A nanobody against a PH domain-containing protein

We begin with a nanobody modelled against a PH domain-containing protein from Inquilinus limosus MP06. Its three CDR loops and one framework residue rest on a patch of helices and neighboring loops. Every structure and every shift in binding here comes from computation, not experiment.

The target is: MPDFKHTPEQARAAWVAALRSDAYQQSQGALRDVNYHTEKSSFCCLGVACDVFLKLEGRGEWDCDDYFVVGDYDSSTALPDPVAEWLGLSSSLGRLTEEIDYNSIRVARDLTDLNDSAKYSFGDIADLIEGGKVALSHIPARNQ

The starting nanobody is: EVQLVESGGGLVQAGGSLRLSCVASGIIANIDFMAWYRQPPGNERDWVATIIEDDTSYADSVKGRFTVSRDNAKNTLYLQMNSLEPEDTATYYCWDLLYDIWGQGTLVTVSS

Folding the sequences together gives this model.
Amino acid sequence: MPDFKHTPEQARAAWVAALRSDAYQQSQGALRDVNYHTEKSSFCCLGVACDVFLKLEGRGEWDCDDYFVVGDYDSSTALPDPVAEWLGLSSSLGRLTEEIDYNSIRVARDLTDLNDSAKYSFGDIADLIEGGKVALSHIPARNQ
Amino acid sequence: EVQLVESGGGLVQAGGSLRLSCVASGIIANIDFMAWYRQPPGNERDWVATIIEDDTSYADSVKGRFTVSRDNAKNTLYLQMNSLEPEDTATYYCWDLLYDIWGQGTLVTVSS
């Protein structure tokens, strides 16, 4: 795997900051949705992570169908594996450490459930990430 | 809108020090998510350092010699450059991560 410029802790901090800023408009479903007529972009919370990866690592690209592509990995709805690894996440969908009930008959198991179904704001999602509610993976040691 | 203005570049002898400044202005300007890049003459732009809130990261070529800091009251990002080498000669840019905005650059020339 290529070396990343930033640690997973730094990557998640940048993602949280981006979610709390006014730089990104929230949408549901796909990583990025571009209104063809207005040329305005909107993102789900995972799409924000992809765009922050592009900016910080200088790698990856959005293709013409709004897939985020990193080497041989691509996706329009989930994190490509290199982005999930960069963030130190255990799952390309941002699996939660515990399920969250958001009405009497439904639960959220990952960030896509929160963004798309439970209609959590980017601020709410940022609080969960910062609060350690998104399951993390072990990060392989490098150069030790 | 956000604007970035670098200053503090100049001519310095090898082994010397310089401090660069990047002043951020605009209604929504902040300096929590910033980077320094440099472009040596005739070469590509290289990453130097990143600050994300209180966490800093440095390229291997500058670790131990360069330090990023900020003054939130002045909305200013600093790059303290010590033990300068001729290979540090470049135009130095600050960059705003969130809004993808670059400054105009400030030239640093390190003479042997």

We number each chain sequentially, without an antibody scheme. In CDR1, F33 lies on the target's A14 and A17, while framework W47 meets target K5. In CDR2, T50 hydrogen-bonds to target H6, and I52, D55 and S57 gather around target Q10. In CDR3, W95, L97 and D100 surround target K55, L98 touches target A18, and Y99 reaches the target loop at D22 and A23. Each step makes one mutation in the running best.

We start with S57D in CDR2, and predicted binding is reduced. The serine was hydrogen-bonded to target Q10. With aspartate, the complex cannot be placed reliably, so we can only suspect that a negative charge is unwelcome here. We keep the serine.

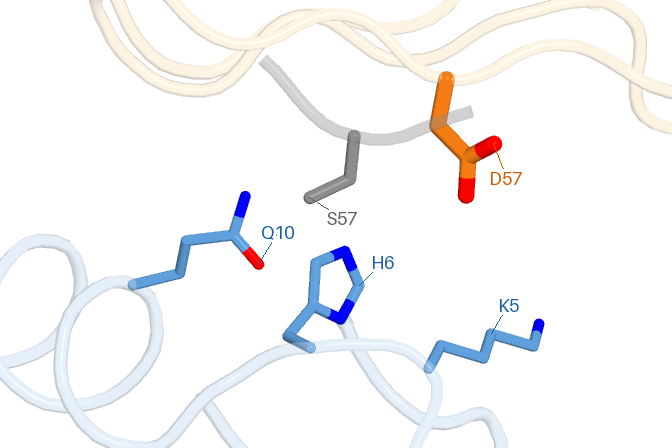
S57D is shown near target K5, H6 and Q10, with the old side chain gray, the new one orange and target residues blue. Throughout, dashed lines are the polar contacts of just the one model drawn; only those that persist from model to model count as bonds in the text.

L98I, in CDR3, is computed to be favorable. Leucine touched only target A18, whereas isoleucine covers A17 too and makes a backbone hydrogen bond to target K55, although the binder's L97 stops packing against that lysine. Branching nearer the backbone may suit this alanine surface. This becomes the running best.

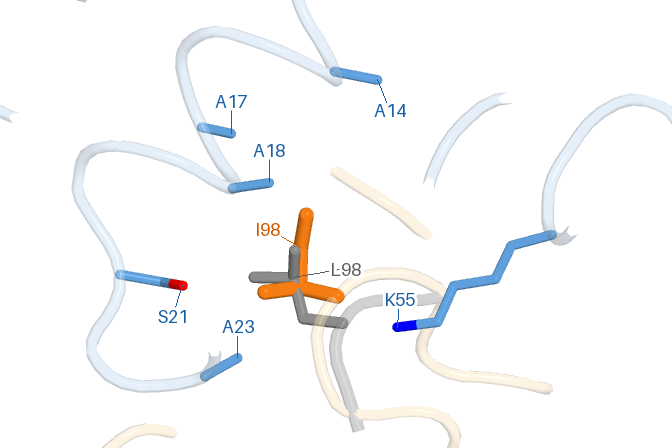
L98I is shown with target A17, A18 and K55.

With D100K, predicted binding is sharply reduced. The aspartate lay against target K55, and the variant has no dependable modelled arrangement. Repulsion between two lysines is a plausible cause, and D100 stays.

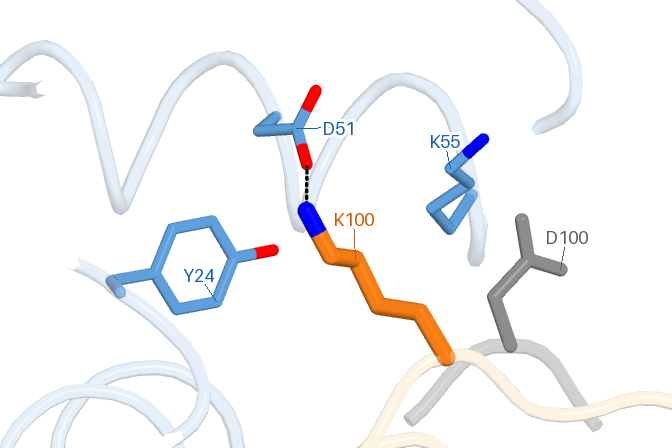
D100K appears beside target Y24, D51 and K55.

The next step, W95E, is computed to be strongly unfavorable. Tryptophan rested on target K55, but glutamate finds no lasting partner, and the binder's L97 and D100 lose their contacts with K55 too. A broad ring along the lysine's carbon chain seems to offer more than an opposite charge does. We retain W95.

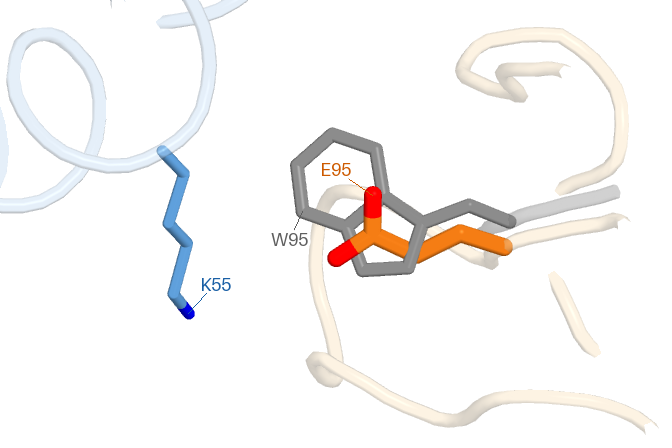
W95E is drawn with target K55.

Back in CDR2, T50A greatly reduces predicted binding. Threonine both hydrogen-bonded to target H6 and packed against it; alanine only grazes it. Some packing appears elsewhere, but the hydrogen bonds from binder S57 to target Q10 and binder I98 to target K55 disappear. Threonine, which we keep, may help align the whole interface.

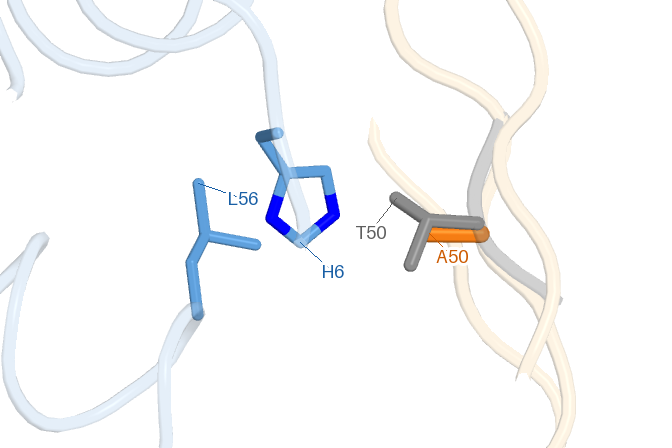
T50A is shown with target H6 and L56.

For I52K, the computed effect is also very unfavorable. Isoleucine sat against target Q10 and L56, and the lysine variant yields no trustworthy pose. A long, charged side chain probably fits poorly in this partly hydrophobic spot, so I52 remains.

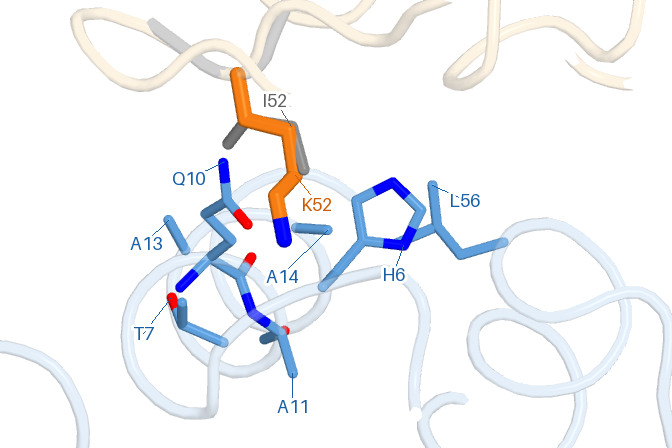
I52K is laid onto the earlier design's pose, near target H6, Q10, A14 and L56.

Now we take L97A, and predicted binding is much reduced. Leucine packed against target L56 while its backbone hydrogen-bonded to target K55. How the alanine variant sits is uncertain, but losing three carbons likely removes useful hydrophobic contact. The running best stands.

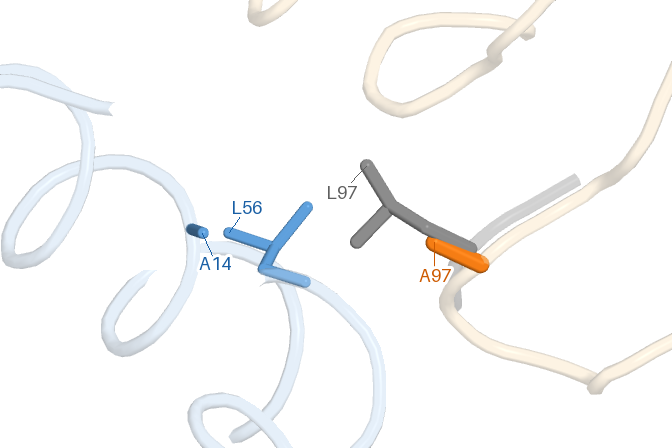
L97A appears with target A14 and L56.

Moving to CDR1, F33Y improves predicted binding. Phenylalanine covered target A14 and A17, and tyrosine keeps only A17. Binder W47 gains contact with target H6, while binder L97 and I98 lose their backbone hydrogen bonds to target K55. These contacts do not readily explain the gain. We carry Y33 forward alongside I98.

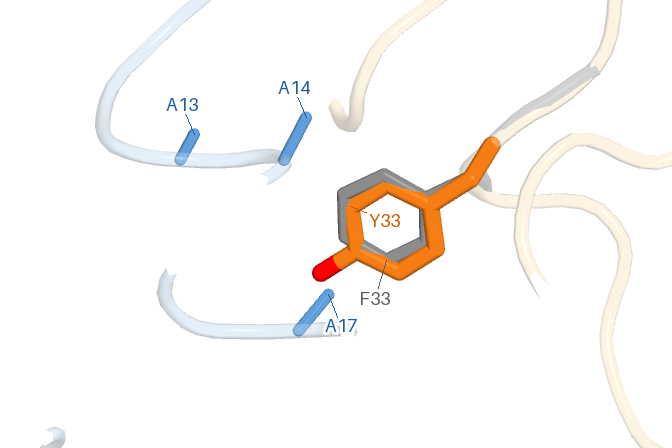
F33Y is shown against target A13, A14 and A17.

D100E is computed to be unfavorable. Glutamate preserves the packing against target K55 and adds a salt bridge to it, but also comes close to the negative charge of target D51. That repulsion may outweigh the new attraction, and we stay with the shorter aspartate.

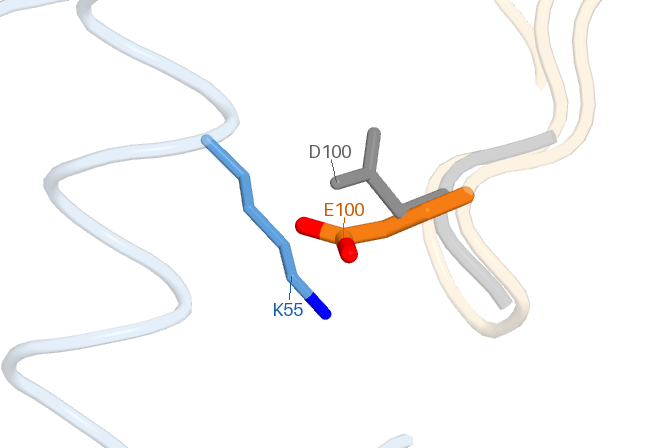
D100E is drawn beside target K55.

With Y33W, predicted binding is heavily reduced. Tyrosine lay on target A17, whereas the tryptophan variant cannot be positioned with confidence. A site that accepts phenylalanine and tyrosine may lack room for a double ring. Y33 stays.

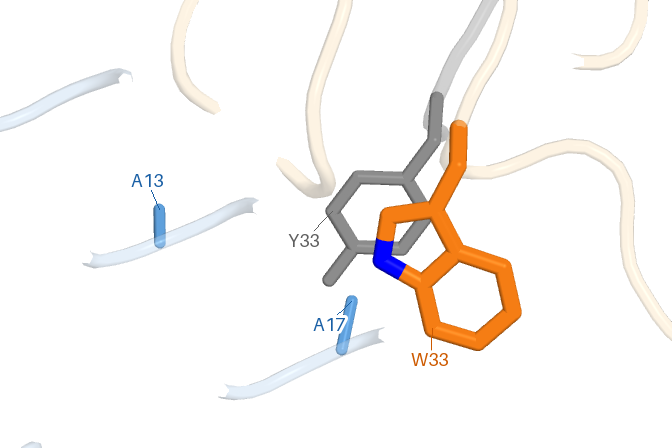
Y33W appears near target A13 and A17.

Y99D, in CDR3, is computed to be highly unfavorable. Tyrosine hydrogen-bonded to target D22 and leaned on A23, while aspartate holds no consistent contact. It probably lacks the reach, and its charge is a poor match for D22. We keep the tyrosine.

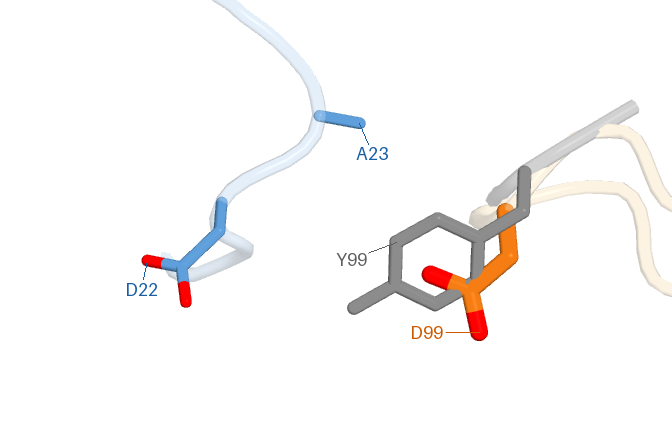
Y99D is shown with target D22 and A23.

S57V leaves predicted binding essentially unchanged. Valine gives up the hydrogen bond to target Q10 and packs against target H6 instead. Among other shifts, binder I52 replaces W47 on H6, and binder L97 regains its backbone bond to target K55. The exchanges appear to balance, and the running best retains serine.

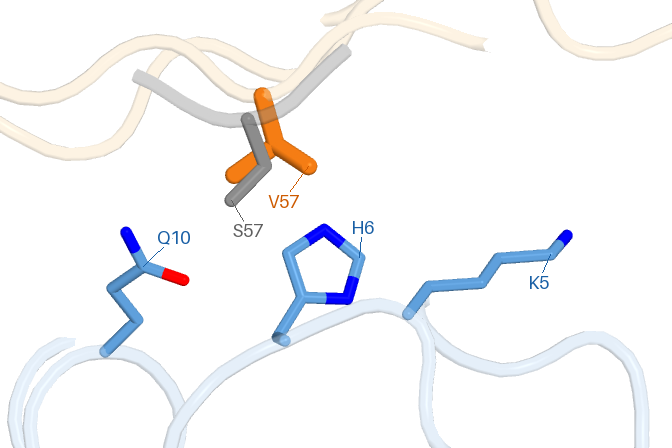
S57V is drawn with target K5, H6 and Q10.

After L97F, predicted binding is improved. In the running best, leucine touched target A14, K55 and L56. Phenylalanine packs against L56 alone and makes the backbone hydrogen bond to K55. Meanwhile, binder Y99 adds packing against target D22, and binder D100 leaves K55. Given the alanine result, a large hydrophobic group seems to suit this site. F97 joins Y33 and I98.

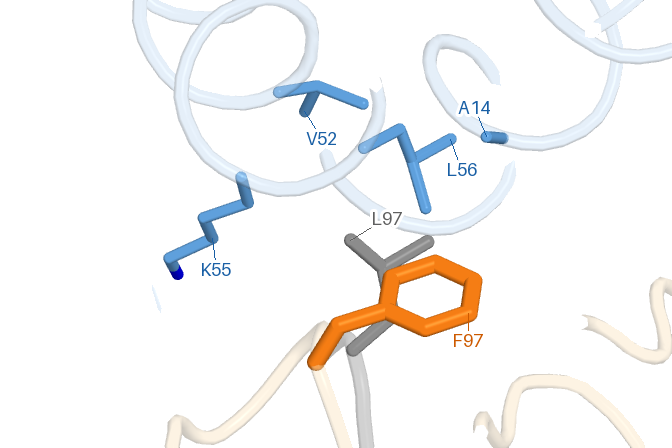
L97F is shown among target A14, V52, K55 and L56.

E53G, in CDR2, is computed to be roughly neutral. Neither glutamate nor glycine engages the target steadily, which may be why, although binder I52 picks up a contact with target A13. The mutation is not carried forward.

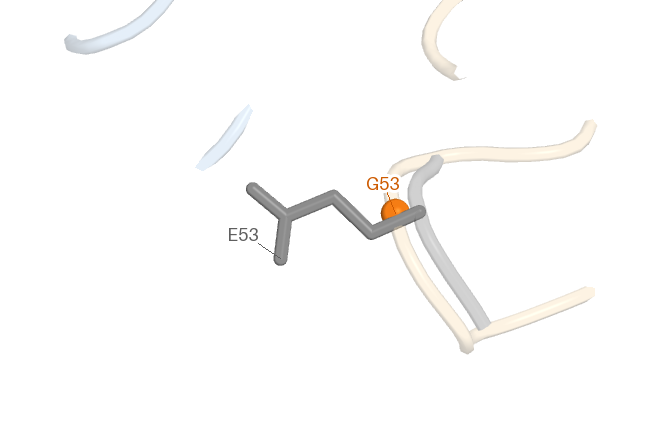
E53G is shown with no target residue near enough to draw.

With N30S in CDR1, predicted binding is again about unchanged. Neither side chain makes a persistent contact, and binder D100 returns to target K55 without evident benefit. We keep N30.

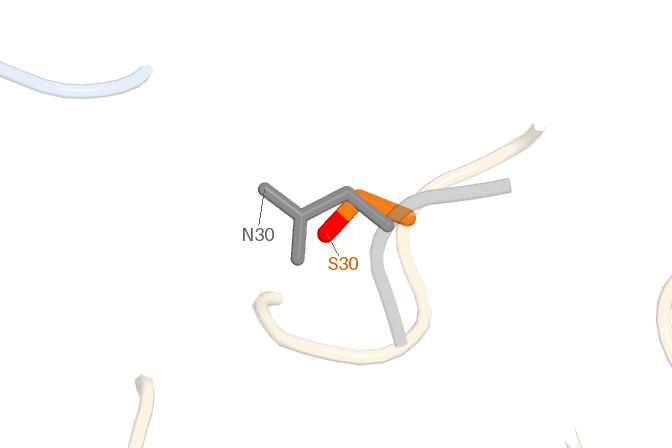
N30S appears without target residues, as none lies close enough.

F97I is computed to be unfavorable. Like phenylalanine, isoleucine packs against target L56 and makes the backbone hydrogen bond to target K55, so the contacts do not explain the difference. Perhaps the flat ring fills the space better. F97 stays.

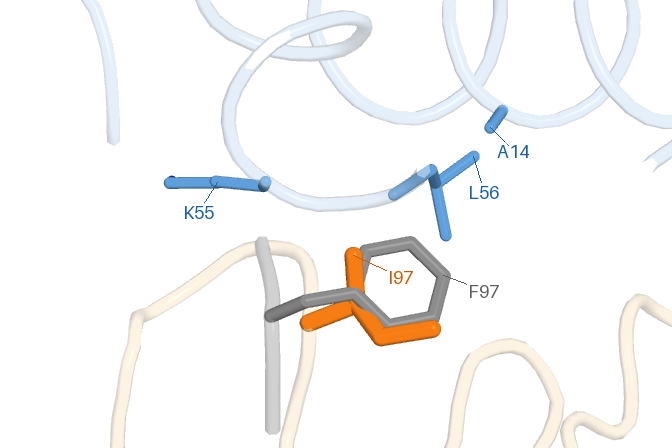
F97I is drawn with target A14, K55 and L56.

The best design overall therefore carries F33Y, L97F and L98I. Its predicted binding is greatly improved over the start, and its interface is modelled with confidence.

Its sequence is: EVQLVESGGGLVQAGGSLRLSCVASGIIANIDYMAWYRQPPGNERDWVATIIEDDTSYADSVKGRFTVSRDNAKNTLYLQMNSLEPEDTATYYCWDFIYDIWGQGTLVTVSS

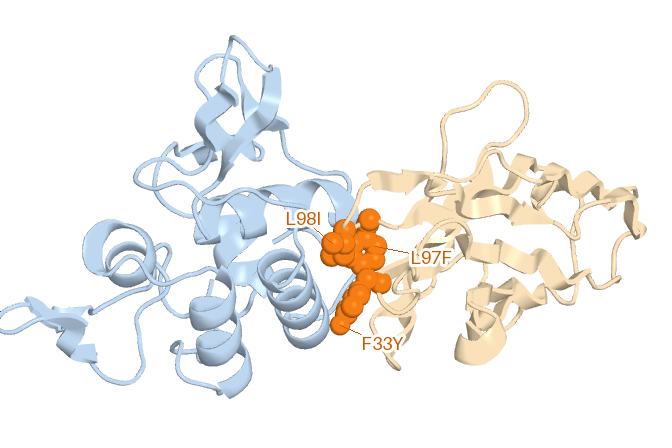
The whole final complex shows the target in pale blue and the binder in pale orange, with the side chains from F33Y, L97F and L98I as orange spheres.

So what does this target want from a binder? The predictions favor well-fitted hydrophobic surfaces against its helices: phenylalanine at binder position 97 on target L56, isoleucine at 98 on target A17 and A18, and a single aromatic ring at 33, preferably tyrosine, on A17. They also favor keeping binder W95 along target K55 and binder I52 against target Q10. Two further binder residues combine packing with a hydrogen bond, T50 with target H6 and Y99 with target D22.

There is more freedom at binder positions 30 and 53, and 57 accepts serine or valine. At 100, aspartate is preferred over both glutamate and lysine. The predictions argue against shrinking 50 or 97 to alanine, enlarging 33 to tryptophan, and introducing the charges tried at 52, 57, 95 and 99. On this surface, every computed gain comes from reshaping a hydrophobic or aromatic side chain that already touches the target.